Designing an antibody Fv against a thermonuclease

The target is a thermonuclease from the bacterium Aliiroseovarius, possibly a single domain of the protein. The site spans strands and loops where lysines and arginines lie among acidic and aromatic side chains.

Target sequence: MDTNLVIYCGLTLLIFYTLAERIAPVPRVNEIDGCRLGYVYDGDTVELKCPDRKRTARLVGFDTPETKDPGCAAEKALGDRATARLRQIVDGASISFQHEGYDKFGRELVRMTADGRDVGDALISEGLAVRYDRGSRINWCKRLNG

Starting Fv: VH: QVQLVQSGAEVKKPGSSVKVSCKASGYTSSVNFIHWVRQAPGQGLEWIGYIDVPPRDTEYNQKFKDKATITADESTNTAYMELSSLRSEDTAVYYCAREDDDDLYWGQGTLVTVSS VL: DIQMTQSPSTLSASVGDRVTITCSASSSTILVHWYQQKPGKAPKLLIYTVSKLESGVPARFSGSGSGTEFTLTISSLQPDDFATYYCHQDYYTPHTFGQGTKVEVK

Predicted starting complex, target first:
């Protein structure tokens, strides 16, 4: 195989790579100011990627167990499952956000749907979250008998 | 308590590079942003960028994107900022700051002096 | 980019004075914070999210504002308050600081 053929194949592959990036699927997002879903930190905390900002957002309407500073092993285990499940739910899904305000420290409060379904409703139906609207958060370790 | 300890002062020649470290302890949140801010002598504060740990995503002020490289080592809870192609105007105190979902904590600062 | 413009750049004041520092944003923002900095020290957070007083900060410090106009007020200046003050927005990327306001002894 001569050197010119190798160079031509390399350039052709680069062209296909750049074309593939232009047409690669991106999750559809019903936007808050042009924002899309970024990283899923845990079962109720995500990143919003906006043209003009990247912000942590709290998903409203439900509460998931803590994963980083859990009160017990059972809480961490369920929180890890909730996180993994949320990542599955949003993978390849059509995502929309409804902005519902800001919390005490300026974090965005959003309601998120994936393919038309509130992700909180999905997690609650699978036993990975509880309904939460305000007030005291539950003690997951007590609930889980941990 | 969250505490940030930065590496010591550096004296560098123009054209060289420097890597400043920022060791954090006391994590209590699933969200952990490490920001870098600089302050030239007698000047104000400038935001350089941050790294989001995890997933190790970075964001830079466009002014610094060809100057600074921000990285992190989760195993040691240490963030790094490397400054390349140093010039005299890069002389400044460089701060790291940790953002989580509750607050923002500052390191003590690292003086980088660029002189021949 | 949102430019944060502080006024005044320098302010001469006496102990007991009411001090007001303003910060104008080039476009609307929500998360404006105020820092105090003394020579050789890291910035110290005073006010977060426009008007919330940081723990351990004296009640003589207050913040207000919305949209593009934000204010830090020191109701009765104390000797410990001679310092440089910065406003800061971190809602939009890049995060930006005001140029600073030096409060010095008259």
């Amino acid at each position: 195989m001569d050197t010119n053929l190798v160079i031509y194949c390399g350039l052709t592959l680069l062209i296909f790579y750049t074309l593939a990036e232009r047409i690669a699927p991106v999750p559809r997002v019903n936007e808050i100011d042009g924002c899309r879903l970024g990283y899923v930190y845990d079962g109720d905390t995500v990143e919003l990627k906006c043209p003009d900002r990247k912000r942590t957002a709290r998903l409203v309407g439900f509460d998931t167990p803590e994963t980083k500073d859990p009160g017990c092993a059972a809480e961490k285990a369920l929180g890890d499952r909730a996180t993994a499940r949320l990542r599955q739910i949003v993978d390849g899904a059509s995502i929309s956000f409804q902005h519902e305000g800001y919390d005490k420290f300026g974090r965005e409060l959003v309601r998120m749907t994936a393919d038309g379904r509130d992700v909180g409703d999905a997690l609650i139906s699978e036993g990975l979250a509880v309904r939460y609207d305000r007030g005291s958060r539950i003690n997951w370790c007590k609930r889980l008998n941990g | 308590q969250v505490q940030l300890v930065q590496s010591g002062a550096e004296v560098k020649k123009p054209g060289s590079s420097v890597k400043v470290s920022c060791k954090a302890s006391g994590y209590t949140s699933s969200v952990n942003f490490i920001h870098w801010v600089r302050q030239a002598p007698g000047q104000g504060l400038e935001w350089i960028g941050y790294i989001d740990v995890p997933p190790r995503d970075t964001e830079y002020n466009q002014k610094f994107k060809d100057k600074a490289t921000i990285t992190a080592d989760e195993s040691t809870n240490t963030a790094y900022m490397e400054l390349s192609s140093l010039r005299s105007e890069d002389t400044a105190v460089y701060y790291c700051a940790r953002e989580d979902d509750d607050d923002l904590y500052w390191g003590q600062g690292t003086l980088v002096t660029v002189s021949s | 980019d949102i430019q944060m413009t502080q006024s005044p750049s320098t302010l001469s004041a006496s102990v007991g004075d009411r001090v007001t520092i303003t910060c104008s944003a080039s476009s609307s923002t929500i998360l404006v914070h105020w820092y105090q900095q003394k020579p050789g020290k890291a910035p110290k957070l005073l006010i977060y999210t426009v008007s919330k007083l940081e723990s351990g900060v004296p009640a003589r410090f207050s913040g207000s504002g919305s949209g593009t106009e934000f204010t830090l007020t020191i109701s009765s200046l104390q000797p410990d308050d001679f310092a440089t003050y910065y406003c800061h927005q971190d809602y939009y990327t890049p995060h930006t600081f005001g140029q600073g306001t030096k409060v010095e002894v008259k």

All structures and binding outcomes here are computed predictions, and none has been measured. Binder residues carry H: for the heavy chain or L: for the light, and residues without a prefix are the target's. Numbering runs sequentially along each chain. Each round modifies the template, meaning the best design so far.

1. What does L:Leu31→Tyr do in CDR-L1, where the leucine rests against Gly106? The variant comes out behind in the prediction, so the starting design remains the template. No reliable pose emerges, though one possibility is that the ring is too bulky so near the target's backbone.

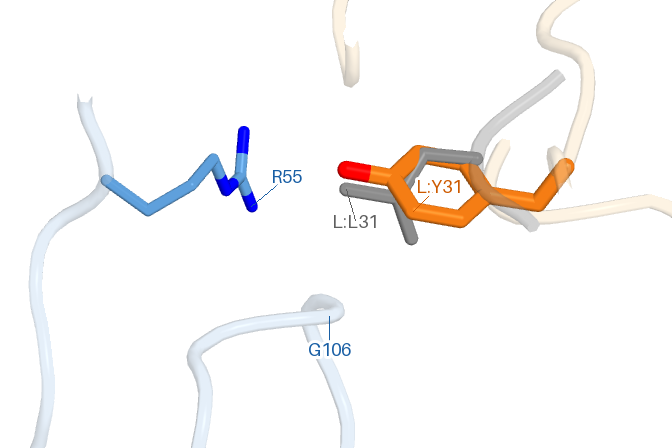
L:Leu31→Tyr near Arg55 and Gly106, overlaid on the earlier pose, with the old side chain gray, the new one orange and target residues blue. Dashes in these pictures mark polar contacts in a single prediction; a bond that most other predictions lack is treated as absent in the text.

2. How does H:Val31→Glu fare, given that this CDR-H1 valine lies against Tyr41? It falls behind the template and is dropped. The complex cannot be modelled with confidence, but a carboxylate may be a poor substitute for a small nonpolar group beside an aromatic ring.

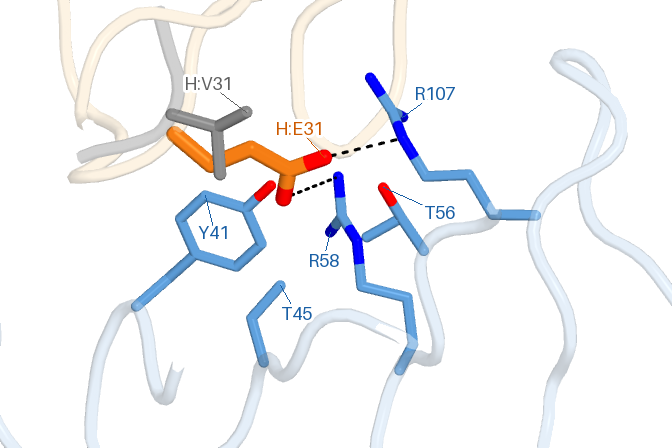
H:Val31→Glu with Tyr41, Thr45, Thr56, Arg58 and Arg107.

3. What follows from L:Tyr92→Ala, which removes a CDR-L3 ring leaning on the target's Asp52? The prediction puts it far behind, and the tyrosine stays. With no dependable pose the cause is uncertain, but a methyl group probably cannot cover this target loop as the ring does.

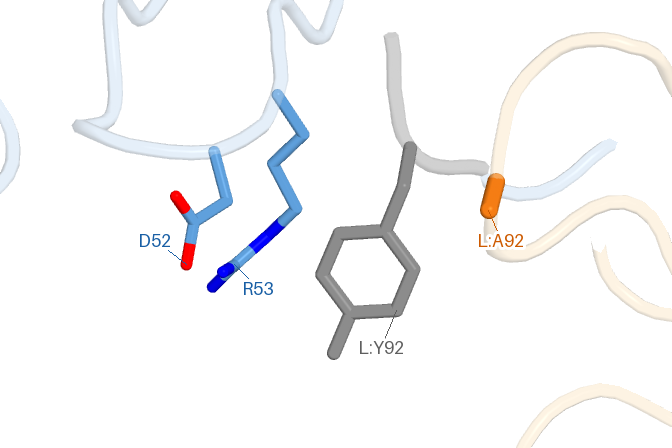
L:Tyr92→Ala beside the target's Asp52 and Arg53.

4. Where does L:Lys52→Asn lead, when this CDR-L2 lysine only grazes Lys104? It comes out ahead in the prediction and becomes the template. The asparagine makes equally little contact. Elsewhere, H:Ser30 settles against Lys68 and H:Asp101 against Arg107, while H:Phe33 leaves Tyr41. Removing a positive charge near Lys104 may help, although the local contacts do not explain the gain.

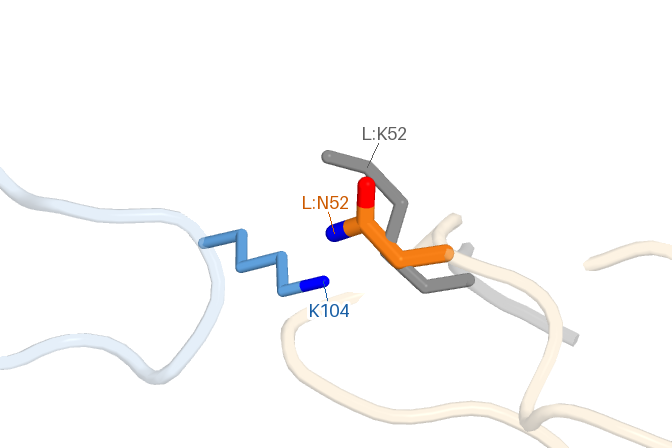
L:Lys52→Asn next to Lys104.

5. What about H:Asp52→Gln in CDR-H2? The aspartate hydrogen-bonds to Tyr41, forms a salt bridge with Lys54 and nestles against both, although it sits near the like-charged Glu47. The replacement lands far behind and is discarded. Its pose is unresolved, but the short acid's bonds plausibly outweigh any repulsion from Glu47.

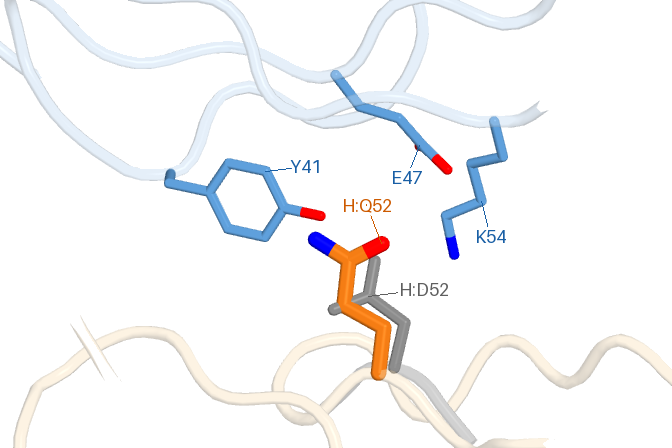
H:Asp52→Gln overlaid on the earlier pose, with Tyr41, Glu47 and Lys54.

6. How does H:Val31→Asp compare, with the valine now touching both Tyr41 and Thr56? It comes out behind, leaving the template unchanged. The aspartate keeps Thr56 and gains a salt bridge to Arg107, but loses Tyr41. Also gone are the packing of H:Asp101 against Arg107 and L:Tyr48 against Phe105, and the hydrogen bond from L:Tyr91 to Glu108. Both acids tried here suggest that nonpolar contact with Tyr41 is worth more than added charge.

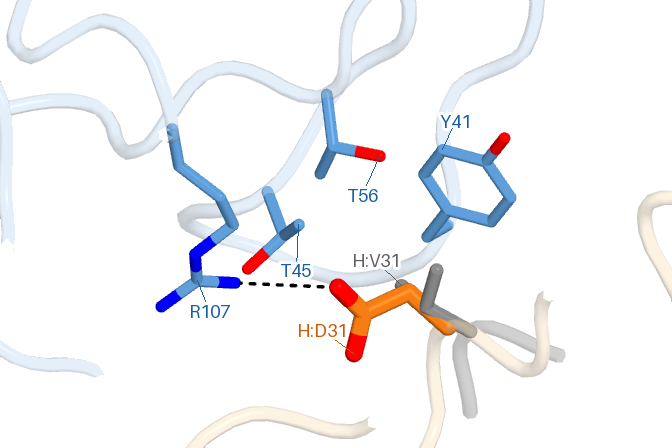
H:Val31→Asp among Tyr41, Thr45, Thr56 and Arg107.

7. What happens with H:Pro54→Ala, at a CDR-H2 proline resting on Tyr39? The design moves ahead in the prediction and is the new template. Alanine still meets Tyr39, while hydrogen bonds from L:Tyr91 to Glu108 and between the backbones of L:Thr93 and the target's Asp52 disappear. These contacts do not account for the improvement; perhaps the loop settles more easily without proline's constraint.

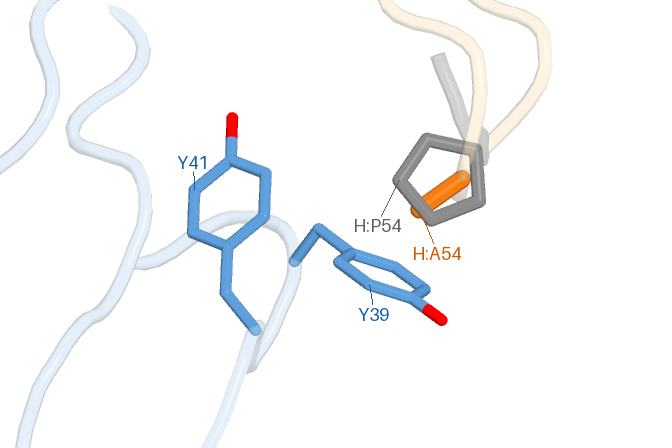
H:Pro54→Ala beside Tyr39 and Tyr41.

8. What is the effect of L:Tyr91→Asp in CDR-L3? The tyrosine hydrogen-bonds to Arg53 and Tyr102 and lies against both, as well as Arg55. The prediction is about level, so the template stands. Aspartate forms a salt bridge with Arg53, which may offset the ring's lost contacts. Meanwhile H:Val31 parts from Thr56, and L:Thr49 loses its hydrogen bond to the Lys104 backbone.

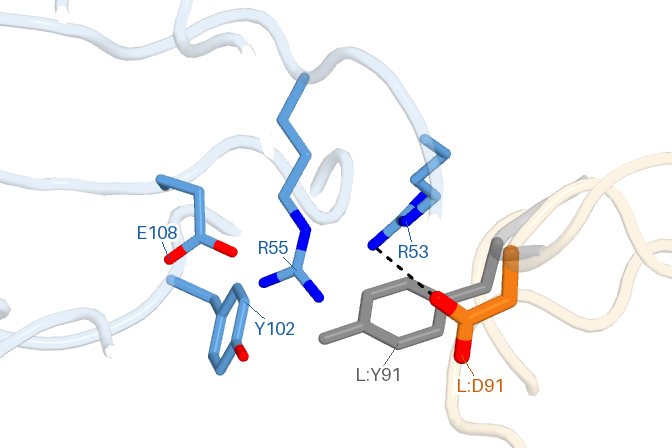
L:Tyr91→Asp with Arg53, Arg55, Tyr102 and Glu108.

9. And L:Tyr91→Phe, which takes only the hydroxyl from that same tyrosine? It finishes roughly even with the template and is not adopted. The ring still lies against Arg53, Arg55 and Tyr102 without the hydrogen bonds, suggesting that those bonds add little overall.

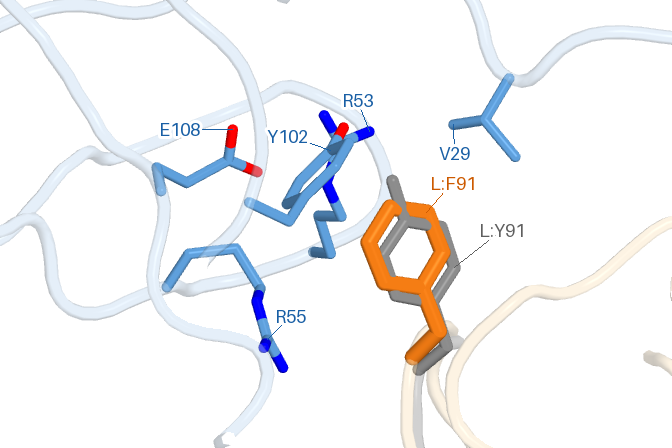
L:Tyr91→Phe with Val29, Arg53, Arg55, Tyr102 and Glu108.

10. What comes of H:Asp52→Ser + L:Tyr92→Phe, where the aspartate bonds to Tyr41 and Lys54 and the tyrosine covers the target's Asp52? The pair comes out far behind, and neither is kept. Serine scarcely reaches Tyr41, whereas phenylalanine preserves the ring's contact. H:Glu59 picks up a salt bridge to Lys54, H:Phe33 shifts from Lys54 to Tyr41, and H:Ala54 leaves Tyr39. Given round 5, losing the aspartate is the likelier cause, though this round cannot separate the two.

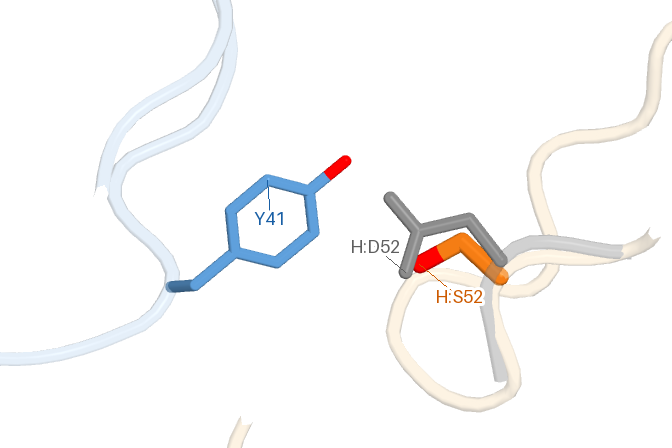
H:Asp52→Ser near Tyr41, with the old binder overlaid on the new pose.

11. How does H:Pro55→Arg + L:Asp90→Tyr turn out? The CDR-H2 proline sits against Tyr39, and the CDR-L3 aspartate only brushes Arg55 in this template. The prediction places the pair behind, so it is set aside. Arginine lies along Tyr39 and Tyr41 and pairs with Glu47, but also approaches Lys54. The new tyrosine meets Phe105, while H:Asp101 ends up near Glu66. These like-charge encounters, together with lost CDR-H1 packing, may outweigh the new contacts.

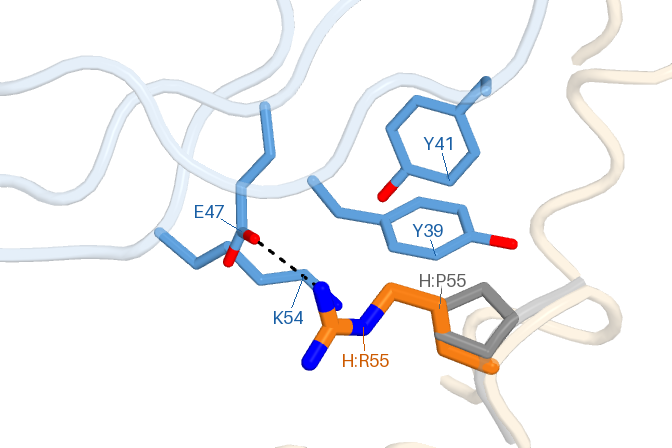
H:Pro55→Arg with Tyr39, Tyr41, Glu47 and Lys54, the old binder overlaid on the new pose.

12. What does H:Phe33→Ile + L:Ile30→Pro bring? The CDR-H1 phenylalanine touches Lys54 and Thr56, and the CDR-L1 isoleucine touches Tyr102. Together the replacements come out ahead, and both enter the template. H:Ile33 keeps Lys54 and L:Pro30 keeps Tyr102, though H:Asp57 loses its salt bridge to Lys54. L:Tyr91 regains its bond to Glu108, L:Tyr92 reaches Arg53, and L:Thr93 recovers its backbone bond to the target's Asp52. Better seating of CDR-L3 may explain the gain, which cannot be assigned to either replacement alone.

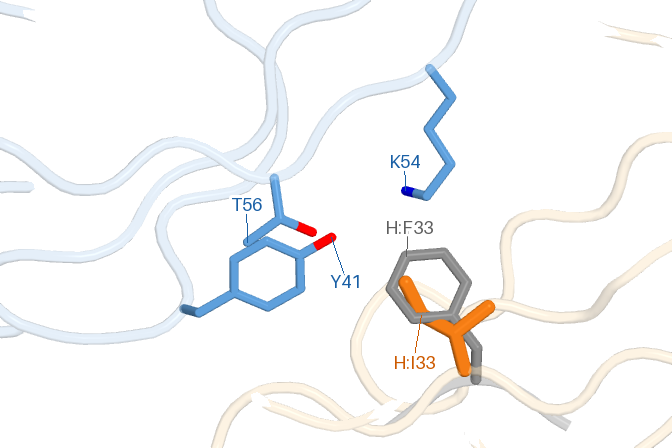
H:Phe33→Ile with Tyr41, Lys54 and Thr56.

13. What if H:Ile33→Thr replaces the isoleucine lying against Lys54? The variant trails in the prediction, so isoleucine is retained. Threonine trades that packing for a hydrogen bond to the same lysine. Covering the lysine's hydrocarbon stem seems more useful here than a polar bond that competes with water.

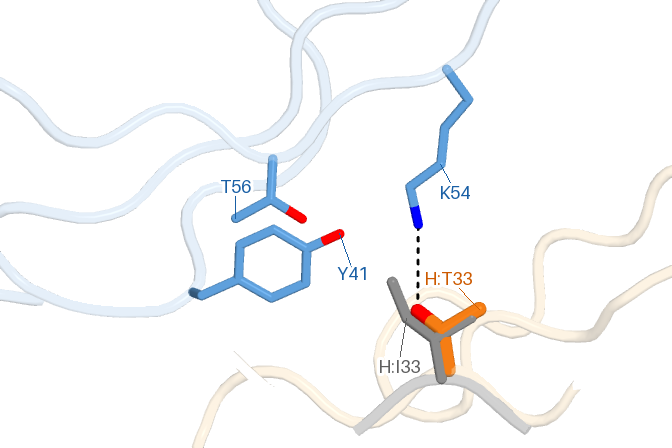
H:Ile33→Thr beside Tyr41, Lys54 and Thr56.

14. How does H:Tyr50→Asn + L:Thr93→Val fare? The CDR-H2 tyrosine presses on Lys54, while the CDR-L3 threonine bonds to the backbone of the target's Asp52 through both its own backbone and its hydroxyl. This pair comes out behind and is not carried forward. Asparagine finds no lasting contact, and valine merely skims Asp52 and Arg53. H:Glu59 moves onto Lys54, and H:Asp101 nears the like-charged Asp42. The lost packing, the lost hydrogen bonds or both could be responsible.

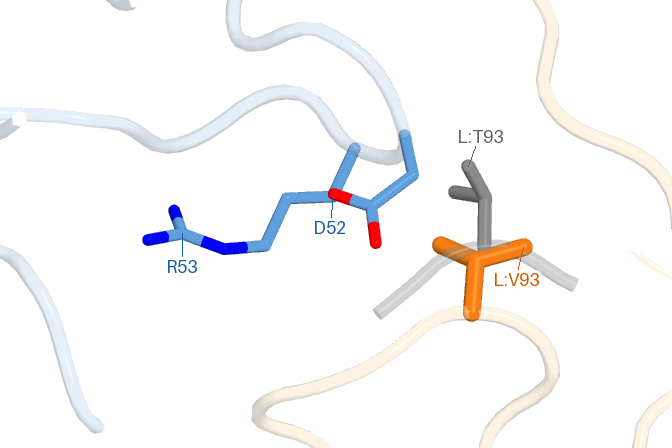
L:Thr93→Val near the target's Asp52 and Arg53.

The best design overall is the template from round 12, which carries H:Phe33→Ile + H:Pro54→Ala + L:Ile30→Pro + L:Lys52→Asn. It comes out far ahead of the start in the prediction, with a confidently modelled interface.

Final Fv: VH: QVQLVQSGAEVKKPGSSVKVSCKASGYTSSVNIIHWVRQAPGQGLEWIGYIDVAPRDTEYNQKFKDKATITADESTNTAYMELSSLRSEDTAVYYCAREDDDDLYWGQGTLVTVSS VL: DIQMTQSPSTLSASVGDRVTITCSASSSTPLVHWYQQKPGKAPKLLIYTVSNLESGVPARFSGSGSGTEFTLTISSLQPDDFATYYCHQDYYTPHTFGQGTKVEVK

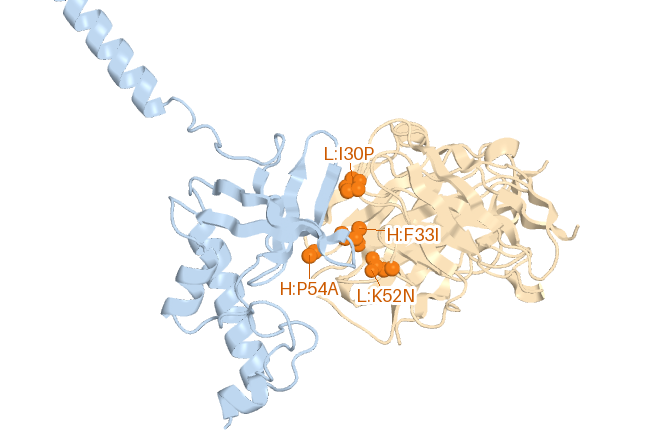
The whole final complex, with the target pale blue, the binder pale orange and side chains that differ from the start as orange spheres.

What does this target want from a binder? Around Tyr41 and Lys54, the predictions favor a short acid at H:Asp52 that bonds to both, supported by branched nonpolar side chains at H:Val31 and H:Ile33. Alanine is preferred to proline at H:54 beside Tyr39, and neutral asparagine to lysine at L:52 near Lys104.

At the target's Asp52 and Arg53, they favor an aromatic ring at L:Tyr92, while the neighboring L:Tyr91 tolerates phenylalanine or aspartate. The hydrogen bonds of L:Thr93 and the packing of H:Tyr50 and L:Pro30 also look worth keeping, though that evidence comes only from paired replacements.

The predictions discourage acids at H:31, threonine at H:33, a bulky ring at L:31 and, above all, losing the H:Asp52 carboxylate or the L:Tyr92 ring. On this charged surface, a new salt bridge gained at the cost of existing packing brings no predicted improvement in binding.